The target is a phage head-tail adaptor from Streptomyces, possibly a single domain of the full protein: MLLLPTDDVTILTRPEATRDRQNNRVVDWSDAERTTYRARVQFLSSTETEQQGDQVITDLEVFLPPEAVVTAVDQAEVDGVTYRVHGKPQVQRGAGPIAQLDHMRIVLREVTG

The starting binder is an antibody Fv, with heavy-chain residues marked H: and light-chain residues L:, each chain numbered straight through from its first residue: VH: EVQLQESGPSLVKPSQTLSLTCSVTGDSITENHWSWIRKFPGNKLEYMGYIDYDGDAYYHPSLKSRISITRDTSKNQHYLQLSSVTTEDTATYYCANEDLAYWGEGTLVTVSA VL: DIVLTQSPATLSVTPGDSVSLSCRASQSVYGRLHWYQQKSHESPRLLIKYISRLHSGIPSRFSGSGSGTDFTLSINSVETEDFGMYFCQQSASDNDTFGGGTKLEIK

Predicted starting complex, target first:
């Protein structure tokens, strides 16, 4: 499948932790290094949504260039909305003789209050 | 300082369930993603799976039918269960953080009649 | 799974020698290739992330290079504390894998 990147996705690299007054590690995301990629974003339909009157979990499936640097502890911004990476980022291989269309696949989960 | 410590029985009989605990100090387990790795006799390392921020677990396909990774956030611990063990499951078991930069000391589990 | 093949299986050297350890991946890992040291009775120790990025606290005699599927860990002037096992690891696919290891031993 050919990917047609139509969106900007900014990866926020998790900054190094500092320590609070109780010597616990604390992360200040305002210090995050930001890297923007042209990407394809799709809404991920979830048949596993929790139905107990709790939050509805909305996930995005995002296809980045295969060399994109993103880890499971990073965050991302899409259209001004901040998401956390859900699960492990993984390189997916393109099919057929144009396998040069490999991509980095991530799942993003919006945290709602 | 983030530290990880594995604990559990060192001897398990074939067909039983192997159960291990990873105790984490210096960080909250809900702020990271945590992995289990084992090392077989002969120095072969195998990534077994992980538990993410949300408590969702992901497993190597070869283990999927008999592995469970869970957590207790109030104790800051995560757990490995491996059912139906055989002597081929004899290994040193490690827990580690997301990027495998911090490892526990490891615990040798021997599966023997 | 992506297979990582390390060579040689054993490398016998005298302290002060410079050495190179090879790791070959069955597919491109897009730079997601990492190196670990493990001495007897110790946990693995991260040396290098992303081909060549030296981990904090690791001596500068360690370096990494490579691209695509072929990677090298180099140790300039081996010290007695460097003897042990060395593993490469990839994180490009959803299932991380490790190489079979190279044992660095005194000759």
């Amino acid at each position: 499948m050919l990917l047609l990147p139509t969106d900007d996705v900014t990866i926020l690299t998790r900054p190094e932790a500092t320590r609070d007054r109780q010597n616990n590690r604390v992360v200040d995301w305002s210090d995050a290094e930001r890297t923007t990629y042209r990407a394809r974003v799709q809404f991920l339909s979830s048949t596993e949504t929790e139905q107990q009157g709790d939050q509805v979990i909305t996930d995005l499936e995002v296809f980045l260039p295969p060399e994109a640097v993103v880890t499971a502890v990073d965050q991302a911004e899409v259209d001004g909305v901040t998401y956390r990476v859900h699960g492990k980022p993984q390189v997916q291989r393109g099919a057929g003789p144009i396998a040069q269309l490999d991509h980095m696949r991530i799942v993003l989960r919006e945290v709602t209050g | 300082e983030v530290q990880l410590q594995e604990s559990g029985p060192s001897l398990v009989k074939p067909s039983q369930t192997l159960s291990l605990t990873c105790s984490v100090t210096g960080d909250s387990i809900t702020e990271n993603h945590w992995s289990w790795i084992r090392k077989f006799p002969g120095n072969k390392l195998e990534y077994m799976g992980y538990i993410d921020y949300d408590g969702d677990a992901y497993y190597h396909p070869s283990l999927k039918s008999r592995i469970s990774i869970t957590r207790d956030t109030s104790k800051n611990q995560h757990y490995l269960q491996l059912s139906s063990v055989t002597t081929e499951d004899t290994a040193t078991y490690y827990c580690a953080n997301e990027d495998l930069a911090y490892w526990g000391e490891g615990t040798l589990v021997t599966v023997s009649a | 799974d992506i297979v990582l093949t390390q060579s040689p299986a054993t490398l016998s050297v005298t302290p002060g020698d410079s050495v190179s350890l090879s790791c070959r991946a069955s597919q491109s890992v897009y730079g997601r290739l990492h190196w670990y040291q493990q001495k007897s009775h110790e946990s693995p120790r991260l040396l290098i992330k992303y081909i060549s990025r030296l981990h904090s606290g690791i001596p500068s005699r360690f370096s990494g290079s490579g691209s695509g599927t072929d990677f090298t860990l180099s140790i300039n002037s081996v010290e007695t504390e460097d003897f042990g096992m060395y593993f490469c690891q990839q994180s490009a696919s959803d299932n991380d894998t490790f190489g079979g290891g190279t044992k660095l031993e005194i000759k």

Every structure and binding outcome here is a computational estimate drawn from predicted interfaces; none has been measured in the laboratory.

Grafting H:p.Asp27Thr (CDR-H1), H:p.Asp56Trp (CDR-H2) and L:p.Tyr30Leu (CDR-L1) onto the starting design, which serves as the first template, is predicted to loosen its grip on the target severely. In the template, H:Asp27 grazes the target's Arg14 and Arg25, and H:Asp56 grazes its His86 and Arg109. L:Tyr30 does more, lying against the target's Pro66, Val91 and Asp102 and hydrogen bonding to Asp102. The model can't place the variant reliably, so its new contacts can't be read. Leucine has no hydroxyl to keep the bond to Asp102, which may be part of the loss. The template stays.

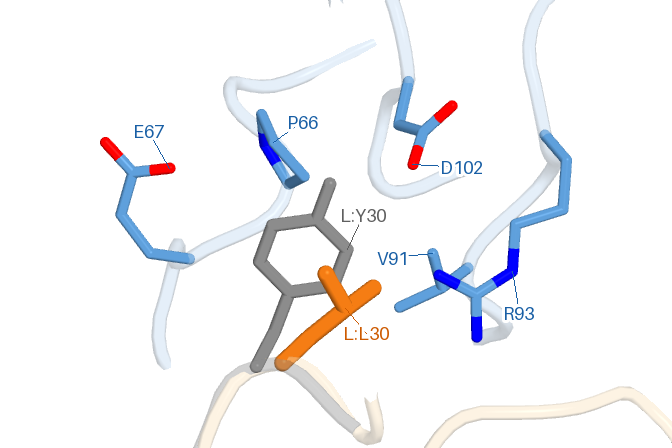
L:p.Tyr30Leu laid onto the earlier design's pose, old side chain gray, new one orange, and the target's Pro66, Glu67, Val91, Arg93 and Asp102 blue. Each close-up shows one of several predicted models, with close polar atoms joined by dashes; only those that persist from model to model count as bonds in the text.

The next step takes H:p.Tyr53Thr (CDR-H2), L:p.Arg32Pro (CDR-L1) and L:p.Asp94Gln (CDR-L3), and together they are expected to leave binding about as is. H:Tyr53 hydrogen bonds to the backbone of the target's Val73 and rests on Val73 and Arg84; threonine only brushes Arg84. L:Arg32 bonds to the backbone of Pro66 and Ala68, and proline, with no side-chain polar group, gives up both bonds. L:Gln94 stays against Gln90, as the aspartate did. New hydrogen bonds from H:Asn32 to Arg14 and from the backbone of L:Ser93 to Lys88 may offset the losses. The template is unchanged.

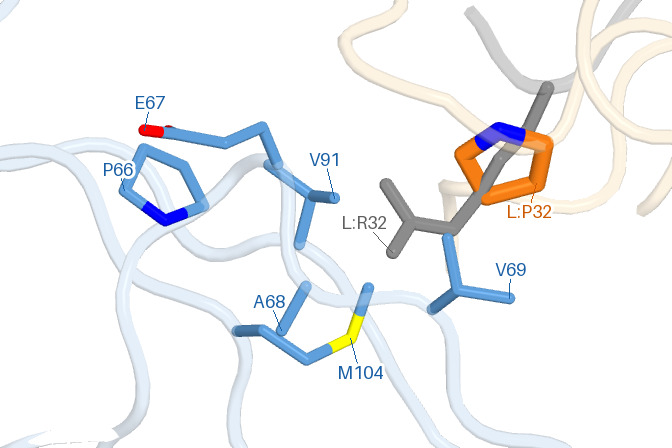
L:p.Arg32Pro, with the target's Pro66, Glu67, Ala68, Val69, Val91 and Met104.

Outcome of L:p.Gly31Asn, L:p.Arg32Gln (both CDR-L1) and L:p.Asp94Leu (CDR-L3): the model predicts a more stable complex with the target. L:Gly31 has no steady contact, whereas asparagine's side chain bonds to the backbone of the target's Glu67 and lies against that residue. L:Gln32 keeps the arginine's bond to the backbone of Ala68 and its contact with Met104, losing only the bond at Pro66. L:Leu94 touches Lys88 as well as Gln90, and L:Arg53 now reaches Val69. The added polar side chain at position 31 plausibly helps, though the three swaps aren't separated. All three carry forward into a new template.

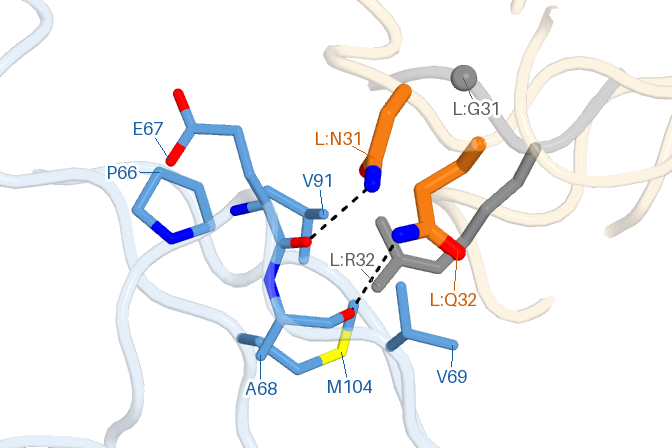
L:p.Arg32Gln and L:p.Gly31Asn, with the target's Pro66, Glu67, Ala68, Val69, Val91 and Met104.

Here's the takeaway for H:p.Asp27Asn (CDR-H1), H:p.Tyr50Leu (CDR-H2) and L:p.Arg53Glu (CDR-L2): binding is predicted to deteriorate greatly. H:Asp27 forms a salt bridge with the target's Arg25, and uncharged asparagine merely skims Arg14 and Arg25. H:Tyr50 both bonds to the backbone of Lys88 and rests on its side chain; leucine keeps only the second contact, probably because it has no hydroxyl. L:Glu53 loses Val69. H:Tyr58 gains contacts with His86 and Gly87, evidently not enough to compensate. The template stands, and the blame can't be divided among the swaps.

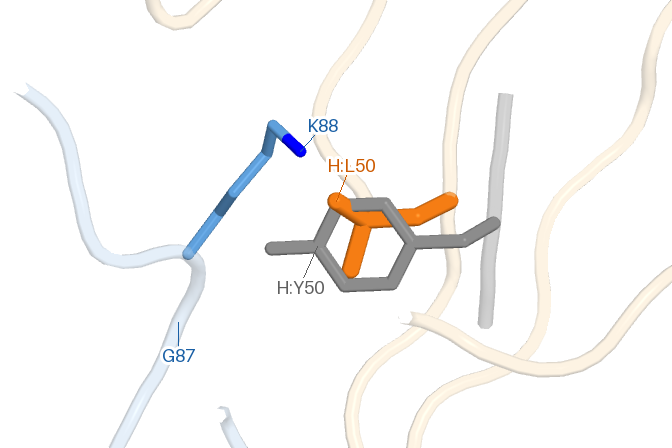
H:p.Tyr50Leu, with the target's Gly87 and Lys88.

Variant H:p.Ile29Val, H:p.His33Gln (both CDR-H1) and H:p.Glu98Leu (CDR-H3), scored against the target: a predicted gain in affinity. Position 29 has no steady contact before or after. H:His33 bonds to the backbone of the target's Ala72; glutamine still touches Ala72 but bonds to the backbone of Gly87 instead. H:Leu98 gives up a salt bridge with Lys88 and a contact with Ala72, so it isn't improving the interface by direct contact. Elsewhere, H:Asp27 adds a salt bridge with Arg14, and the backbones of H:Gly26 and H:Glu31 bond to Arg25 and Arg84, while H:Tyr53 and H:Asp54 each lose a bond. The new contacts with arginines may account for the gain. All three swaps join the template.

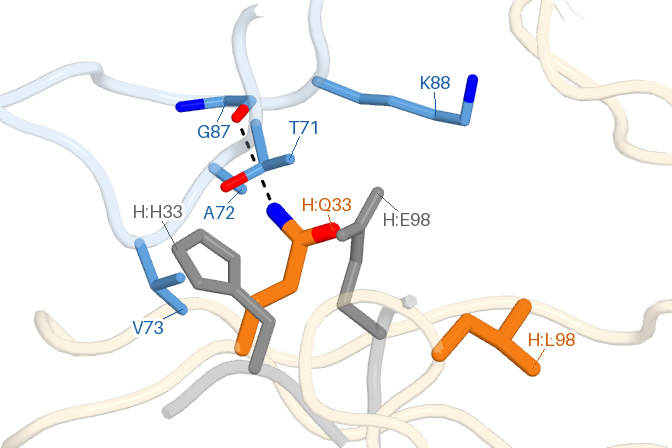
H:p.His33Gln and H:p.Glu98Leu, with the target's Thr71, Ala72, Val73, Gly87 and Lys88.

Per the model, binding after H:p.Asp54His (CDR-H2), H:p.Asp99Lys (CDR-H3) and L:p.Arg53Trp (CDR-L2), relative to the template, moves sharply downward. H:Asp54 hydrogen bonds to the target's His86 and forms a salt bridge with Arg109. H:Asp99 lies against Thr71 and Val73, and L:Arg53 against Val69. The variant has no dependable predicted placement, so what replaces these contacts is unknown. Histidine lacks aspartate's negative charge, a likely handicap opposite Arg109. The template is kept.

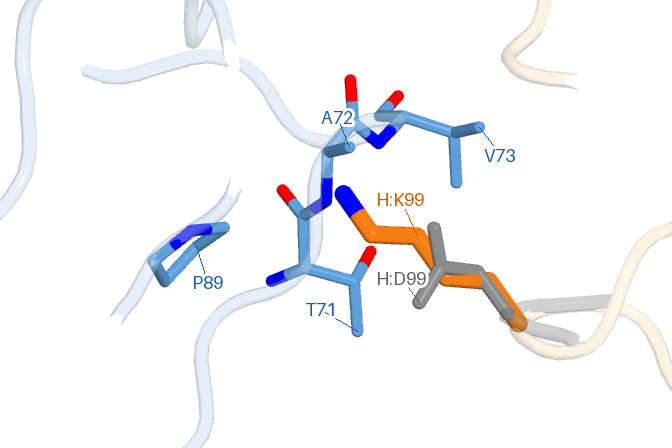
H:p.Asp99Lys laid onto the earlier design's pose, with the target's Thr71, Ala72, Val73 and Pro89.

Grafting H:p.Gly26Asp (CDR-H1), H:p.Asp54Glu (CDR-H2) and L:p.Tyr50Phe (CDR-L2) onto the template is predicted to leave its grip on the target roughly unchanged. H:Asp26 trades a backbone hydrogen bond with the target's Arg25 for a salt bridge with Arg19. H:Glu54 keeps the salt bridge with Arg109, as its matching charge would suggest, and touches His86 rather than bonding to it. L:Phe50 still covers Val69 and adds Thr71. Three CDR-H1 contacts disappear, two of them with Arg14, while H:Tyr53 and L:Ser56 gain bonds to His86 and Glu16. The template stays.

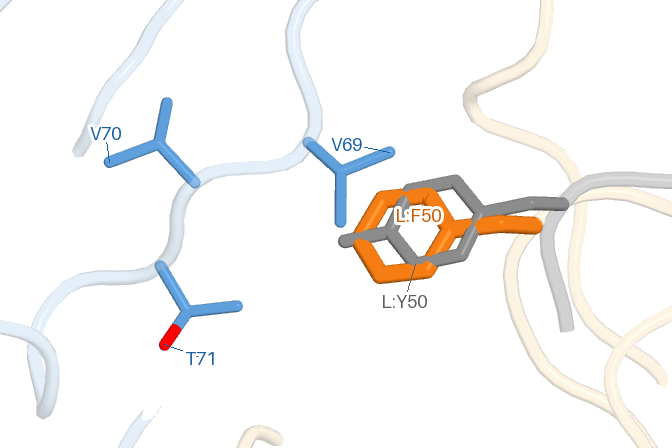
L:p.Tyr50Phe, with the target's Val69, Val70 and Thr71.

The swaps H:p.Asp99Asn, H:p.Tyr102Asp (both CDR-H3) and L:p.Ser91Ala (CDR-L3) are expected to weaken binding severely. H:Asn99 keeps the target's Val73 but loses Thr71. H:Tyr102 hydrogen bonds to Arg25; aspartate, though oppositely charged to arginine, makes no steady contact, perhaps because it is much shorter. At L:91 the lost bond to Lys88 came from the binder's backbone, so the missing serine hydroxyl doesn't explain it directly. H:Gly26, H:Glu31 and H:Asn32 also let go of their arginines, outweighing a few new contacts at Ala72, His86 and Lys88. The template is retained.

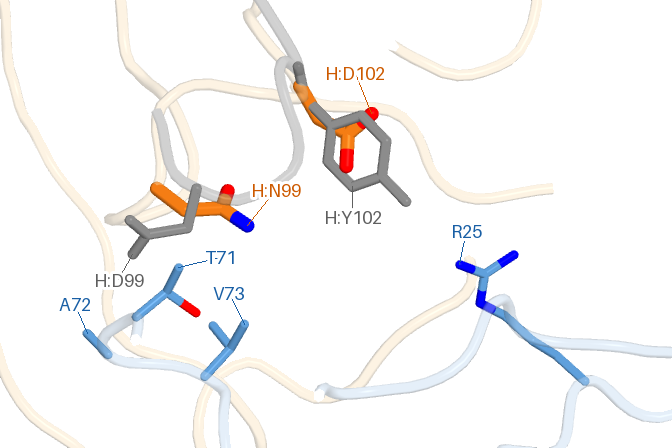
H:p.Asp99Asn and H:p.Tyr102Asp, with the target's Arg25, Thr71, Ala72 and Val73.

Outcome of H:p.Glu31Asp (CDR-H1), L:p.Asn31Arg (CDR-L1) and L:p.Leu94His (CDR-L3): the complex with the target is predicted to be about as stable as before. The backbone at H:31 still bonds to the target's Arg84 and now also to Arg14. L:Arg31 loses asparagine's bond to the backbone of Glu67 but lies against Glu67 and Val69, where its positive charge probably suits the glutamate. L:His94 touches Lys88 and Gln90, just as leucine does. With no clear advantage, the template remains.

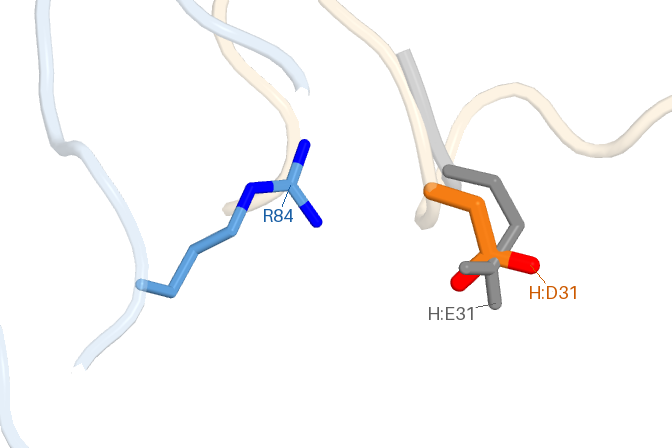
H:p.Glu31Asp, with the target's Arg84.

Here's the takeaway for H:p.Asp99Leu (CDR-H3), L:p.Gln32Arg (CDR-L1) and L:p.Leu94Asn (CDR-L3): binding is predicted to deteriorate greatly. H:Leu99 holds the target's Thr71 but loses Val73, and L:Asn94 keeps Gln90 but loses Lys88. L:Arg32 actually gains a bond, reaching the backbones of both Ala68 and Val70 while still touching Met104, so its own contacts don't explain the drop. Contacts from H:Asn32, H:Gln33 and H:Tyr50 vanish too, which fits a heavy chain that sits less well. The template is kept.

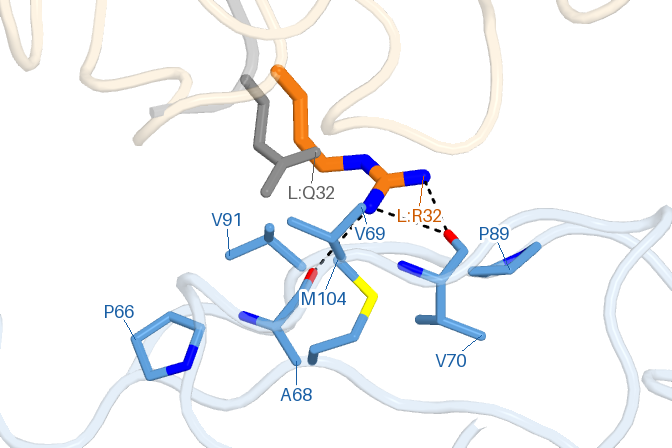
L:p.Gln32Arg, with the target's Pro66, Ala68, Val69, Val70, Pro89, Val91 and Met104.

Variant H:p.Tyr53Asn (CDR-H2), H:p.Leu100Phe (CDR-H3) and L:p.Ser93Gly (CDR-L3), scored against the target: a plain predicted loss in affinity. H:Tyr53 rests on the target's Arg84 and His86; the smaller, non-aromatic asparagine only grazes Arg84, a likely contributor. H:Phe100 abandons leucine's contacts with Arg14 and Val73. L:Gly93 retains its bond to Lys88, which is made by the backbone and needs no side chain. The template stands.

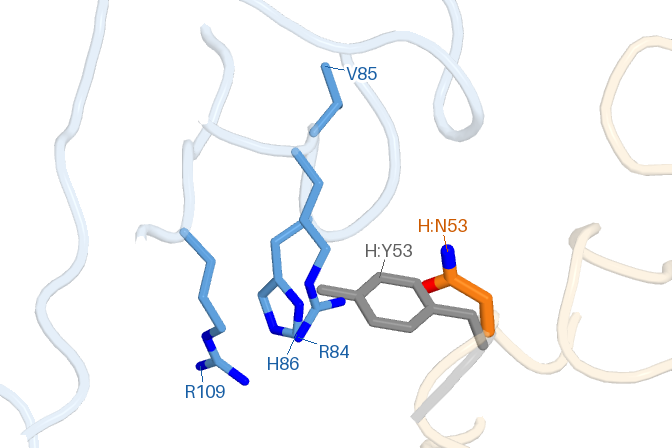
H:p.Tyr53Asn, with the target's Arg84, Val85, His86 and Arg109.

Per the model, binding after H:p.Asp27Tyr, H:p.Asn32Phe (both CDR-H1) and L:p.Asp96Thr (CDR-L3), relative to the template, moves neither clearly up nor down. H:Tyr27 loses aspartate's salt bridges with the target's Arg14 and Arg25 but lies against Arg25. H:Phe32 exchanges a hydrogen bond to Arg14 for contact with Arg14 and Val73. L:Thr96 drops a salt bridge with Lys88. Aromatic rings can rest favorably on arginine side chains, which may offset the lost polar contacts. The template remains.

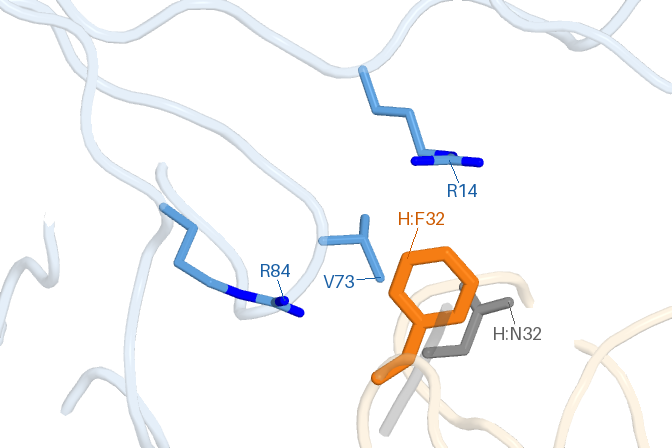
H:p.Asn32Phe, with the target's Arg14, Val73 and Arg84.

Grafting H:p.Asp27Glu (CDR-H1), H:p.Asp99Ile (CDR-H3) and L:p.Gln32Leu (CDR-L1) onto the template is predicted to loosen its grip on the target severely. H:Glu27 keeps the negative charge but pairs only with the target's Arg25, no longer with Arg14. H:Ile99 touches Ala72 and Val73 but leaves Thr71. L:Leu32 still meets Met104, yet its nonpolar side chain cannot hydrogen bond to the backbone of Ala68, one plausible cost among several. The template stays.

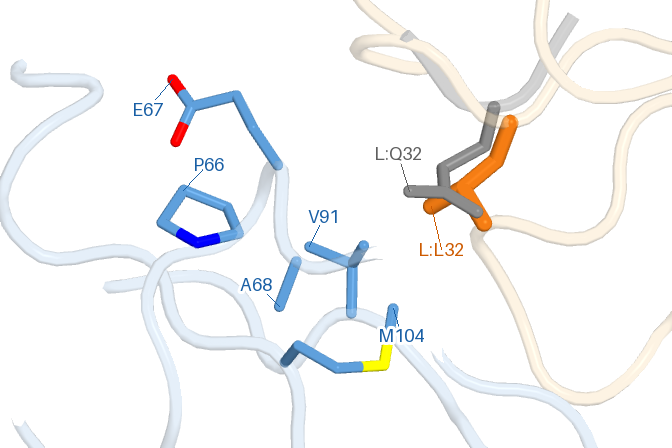
L:p.Gln32Leu, with the target's Pro66, Glu67, Ala68, Val91 and Met104.

The swaps H:p.Tyr102Gln (CDR-H3), L:p.Tyr30Phe (CDR-L1) and L:p.Arg53Tyr (CDR-L2) are expected to weaken binding plainly. L:Phe30 keeps every neighbor tyrosine had, the target's Pro66, Glu67, Val91 and Asp102, but without a hydroxyl it loses the hydrogen bond to Asp102. H:Gln102 loses Arg25, and L:Tyr53 loses Val69. Because all three positions give something up, the cost of that one hydroxyl can't be isolated. The template is retained.

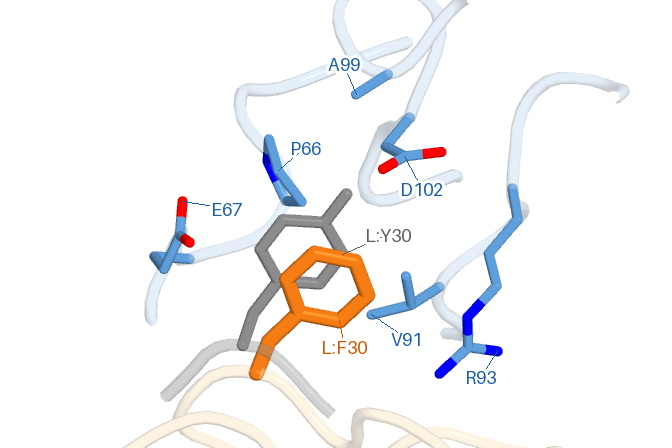
L:p.Tyr30Phe, with the target's Pro66, Glu67, Val91, Arg93, Ala99 and Asp102.

Outcome of H:p.Asp99Tyr, H:p.Leu100Trp (both CDR-H3) and L:p.Tyr50Gln (CDR-L2): the complex with the target is predicted to be plainly less stable. H:Tyr99 touches the target's Thr71, Ala72 and Val73, more than aspartate does. H:Trp100 keeps Arg14 but swaps Val73 for Pro15 and Glu16, and L:Gln50 still lies against Val69. These contacts don't account for the loss; two bulky side chains side by side may simply fit poorly. The template is kept.

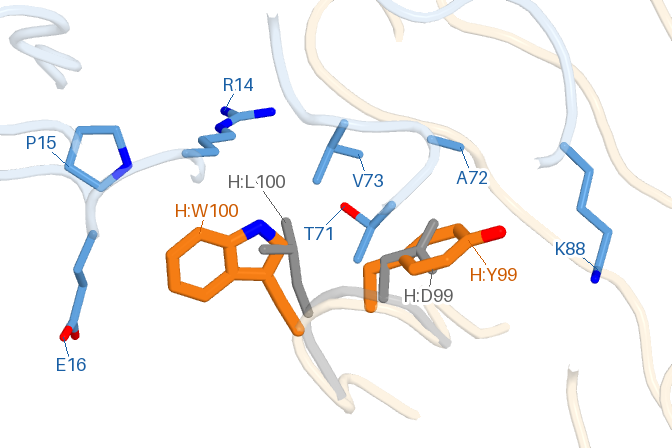
H:p.Asp99Tyr and H:p.Leu100Trp, with the target's Arg14, Pro15, Glu16, Thr71, Ala72, Val73 and Lys88.

Here's the takeaway for H:p.Asp99Asn (CDR-H3), L:p.Tyr50Arg and L:p.Arg53Tyr (both CDR-L2): binding is predicted to deteriorate greatly. In the template, H:Asp99 meets the target's Thr71 and Val73, while L:Tyr50 and L:Arg53 share Val69. The variant's placement is too uncertain to show what becomes of them. A charged arginine at L:50 is probably a poorer partner for nonpolar Val69 than an aromatic ring. The template stands.

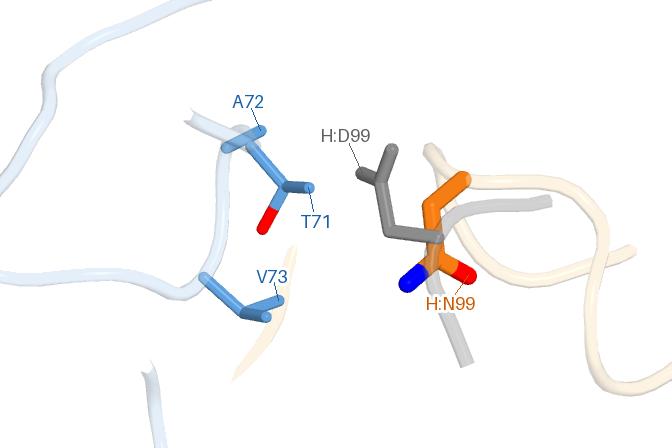
H:p.Asp99Asn, with the target's Thr71, Ala72 and Val73.

Variant H:p.Tyr50Val (CDR-H2), H:p.Tyr102Lys (CDR-H3) and L:p.Asn31Glu (CDR-L1), scored against the target: a plain predicted loss in affinity. H:Val50 is too small to keep tyrosine's contacts with the target's Gly87 and Lys88. H:Lys102 loses Arg25, whose positive charge it shares. L:Glu31 touches Glu67 and Val69 but gives up the bond to Glu67's backbone. Like charges facing each other at H:102 and L:31 are a reasonable suspicion. The template stays.

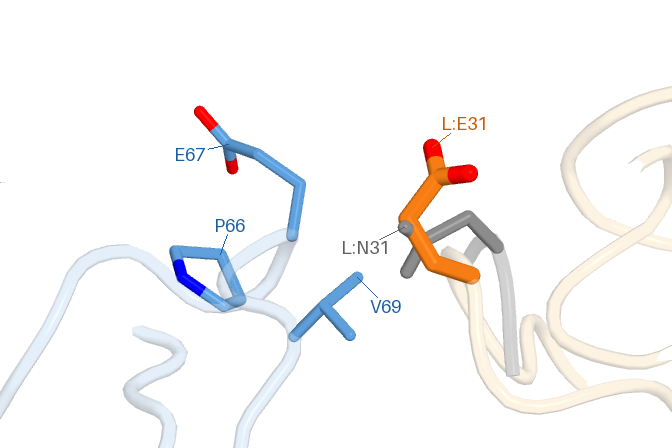
L:p.Asn31Glu, with the target's Pro66, Glu67 and Val69.

The best design is therefore the template carrying H:p.Ile29Val, H:p.His33Gln, H:p.Glu98Leu, L:p.Gly31Asn, L:p.Arg32Gln and L:p.Asp94Leu, predicted to bind far better than the start: VH: EVQLQESGPSLVKPSQTLSLTCSVTGDSVTENQWSWIRKFPGNKLEYMGYIDYDGDAYYHPSLKSRISITRDTSKNQHYLQLSSVTTEDTATYYCANLDLAYWGEGTLVTVSA VL: DIVLTQSPATLSVTPGDSVSLSCRASQSVYNQLHWYQQKSHESPRLLIKYISRLHSGIPSRFSGSGSGTDFTLSINSVETEDFGMYFCQQSASLNDTFGGGTKLEIK

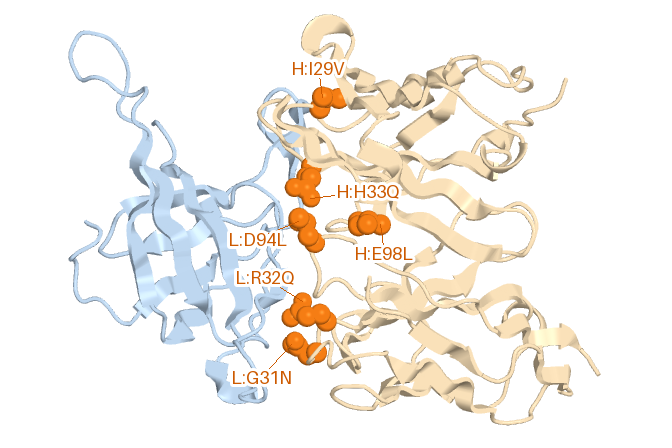
The whole final complex, target pale blue and binder pale orange, with the side chains that differ from the start as orange spheres.

This target offers a binder many positive charges, several exposed backbone groups and small nonpolar patches, and the predictions favor answering each in kind. On the heavy chain, an acid at H:54 suits Arg109: glutamate is tolerated, while histidine appears only in a failing set. H:Asp99 is best left alone, since every set replacing it is predicted to be worse, whether the newcomer is polar, nonpolar, aromatic or positive. Tyrosines at H:50 and H:102 look valuable against Gly87 and Lys88 and against Arg25, and leucine at H:100 outdoes larger aromatics. H:27 is less clear: aspartate pairs with Arg14 and Arg25, yet tyrosine is tolerated.

On the light chain, the predictions favor tyrosine at L:30 for contact plus a bond to Asp102, an aromatic at L:50 and arginine at L:53, both against Val69. Asparagine suits L:31, where arginine is tolerated but glutamate is not favored, and glutamine serves at L:32. At L:94, leucine or histidine covers Lys88 and Gln90. What to avoid is a positive charge facing Arg25, an acid beside Glu67, and small side chains where a tyrosine fills space. Since swaps were tested in threes, each of these lessons is a lead, not proof.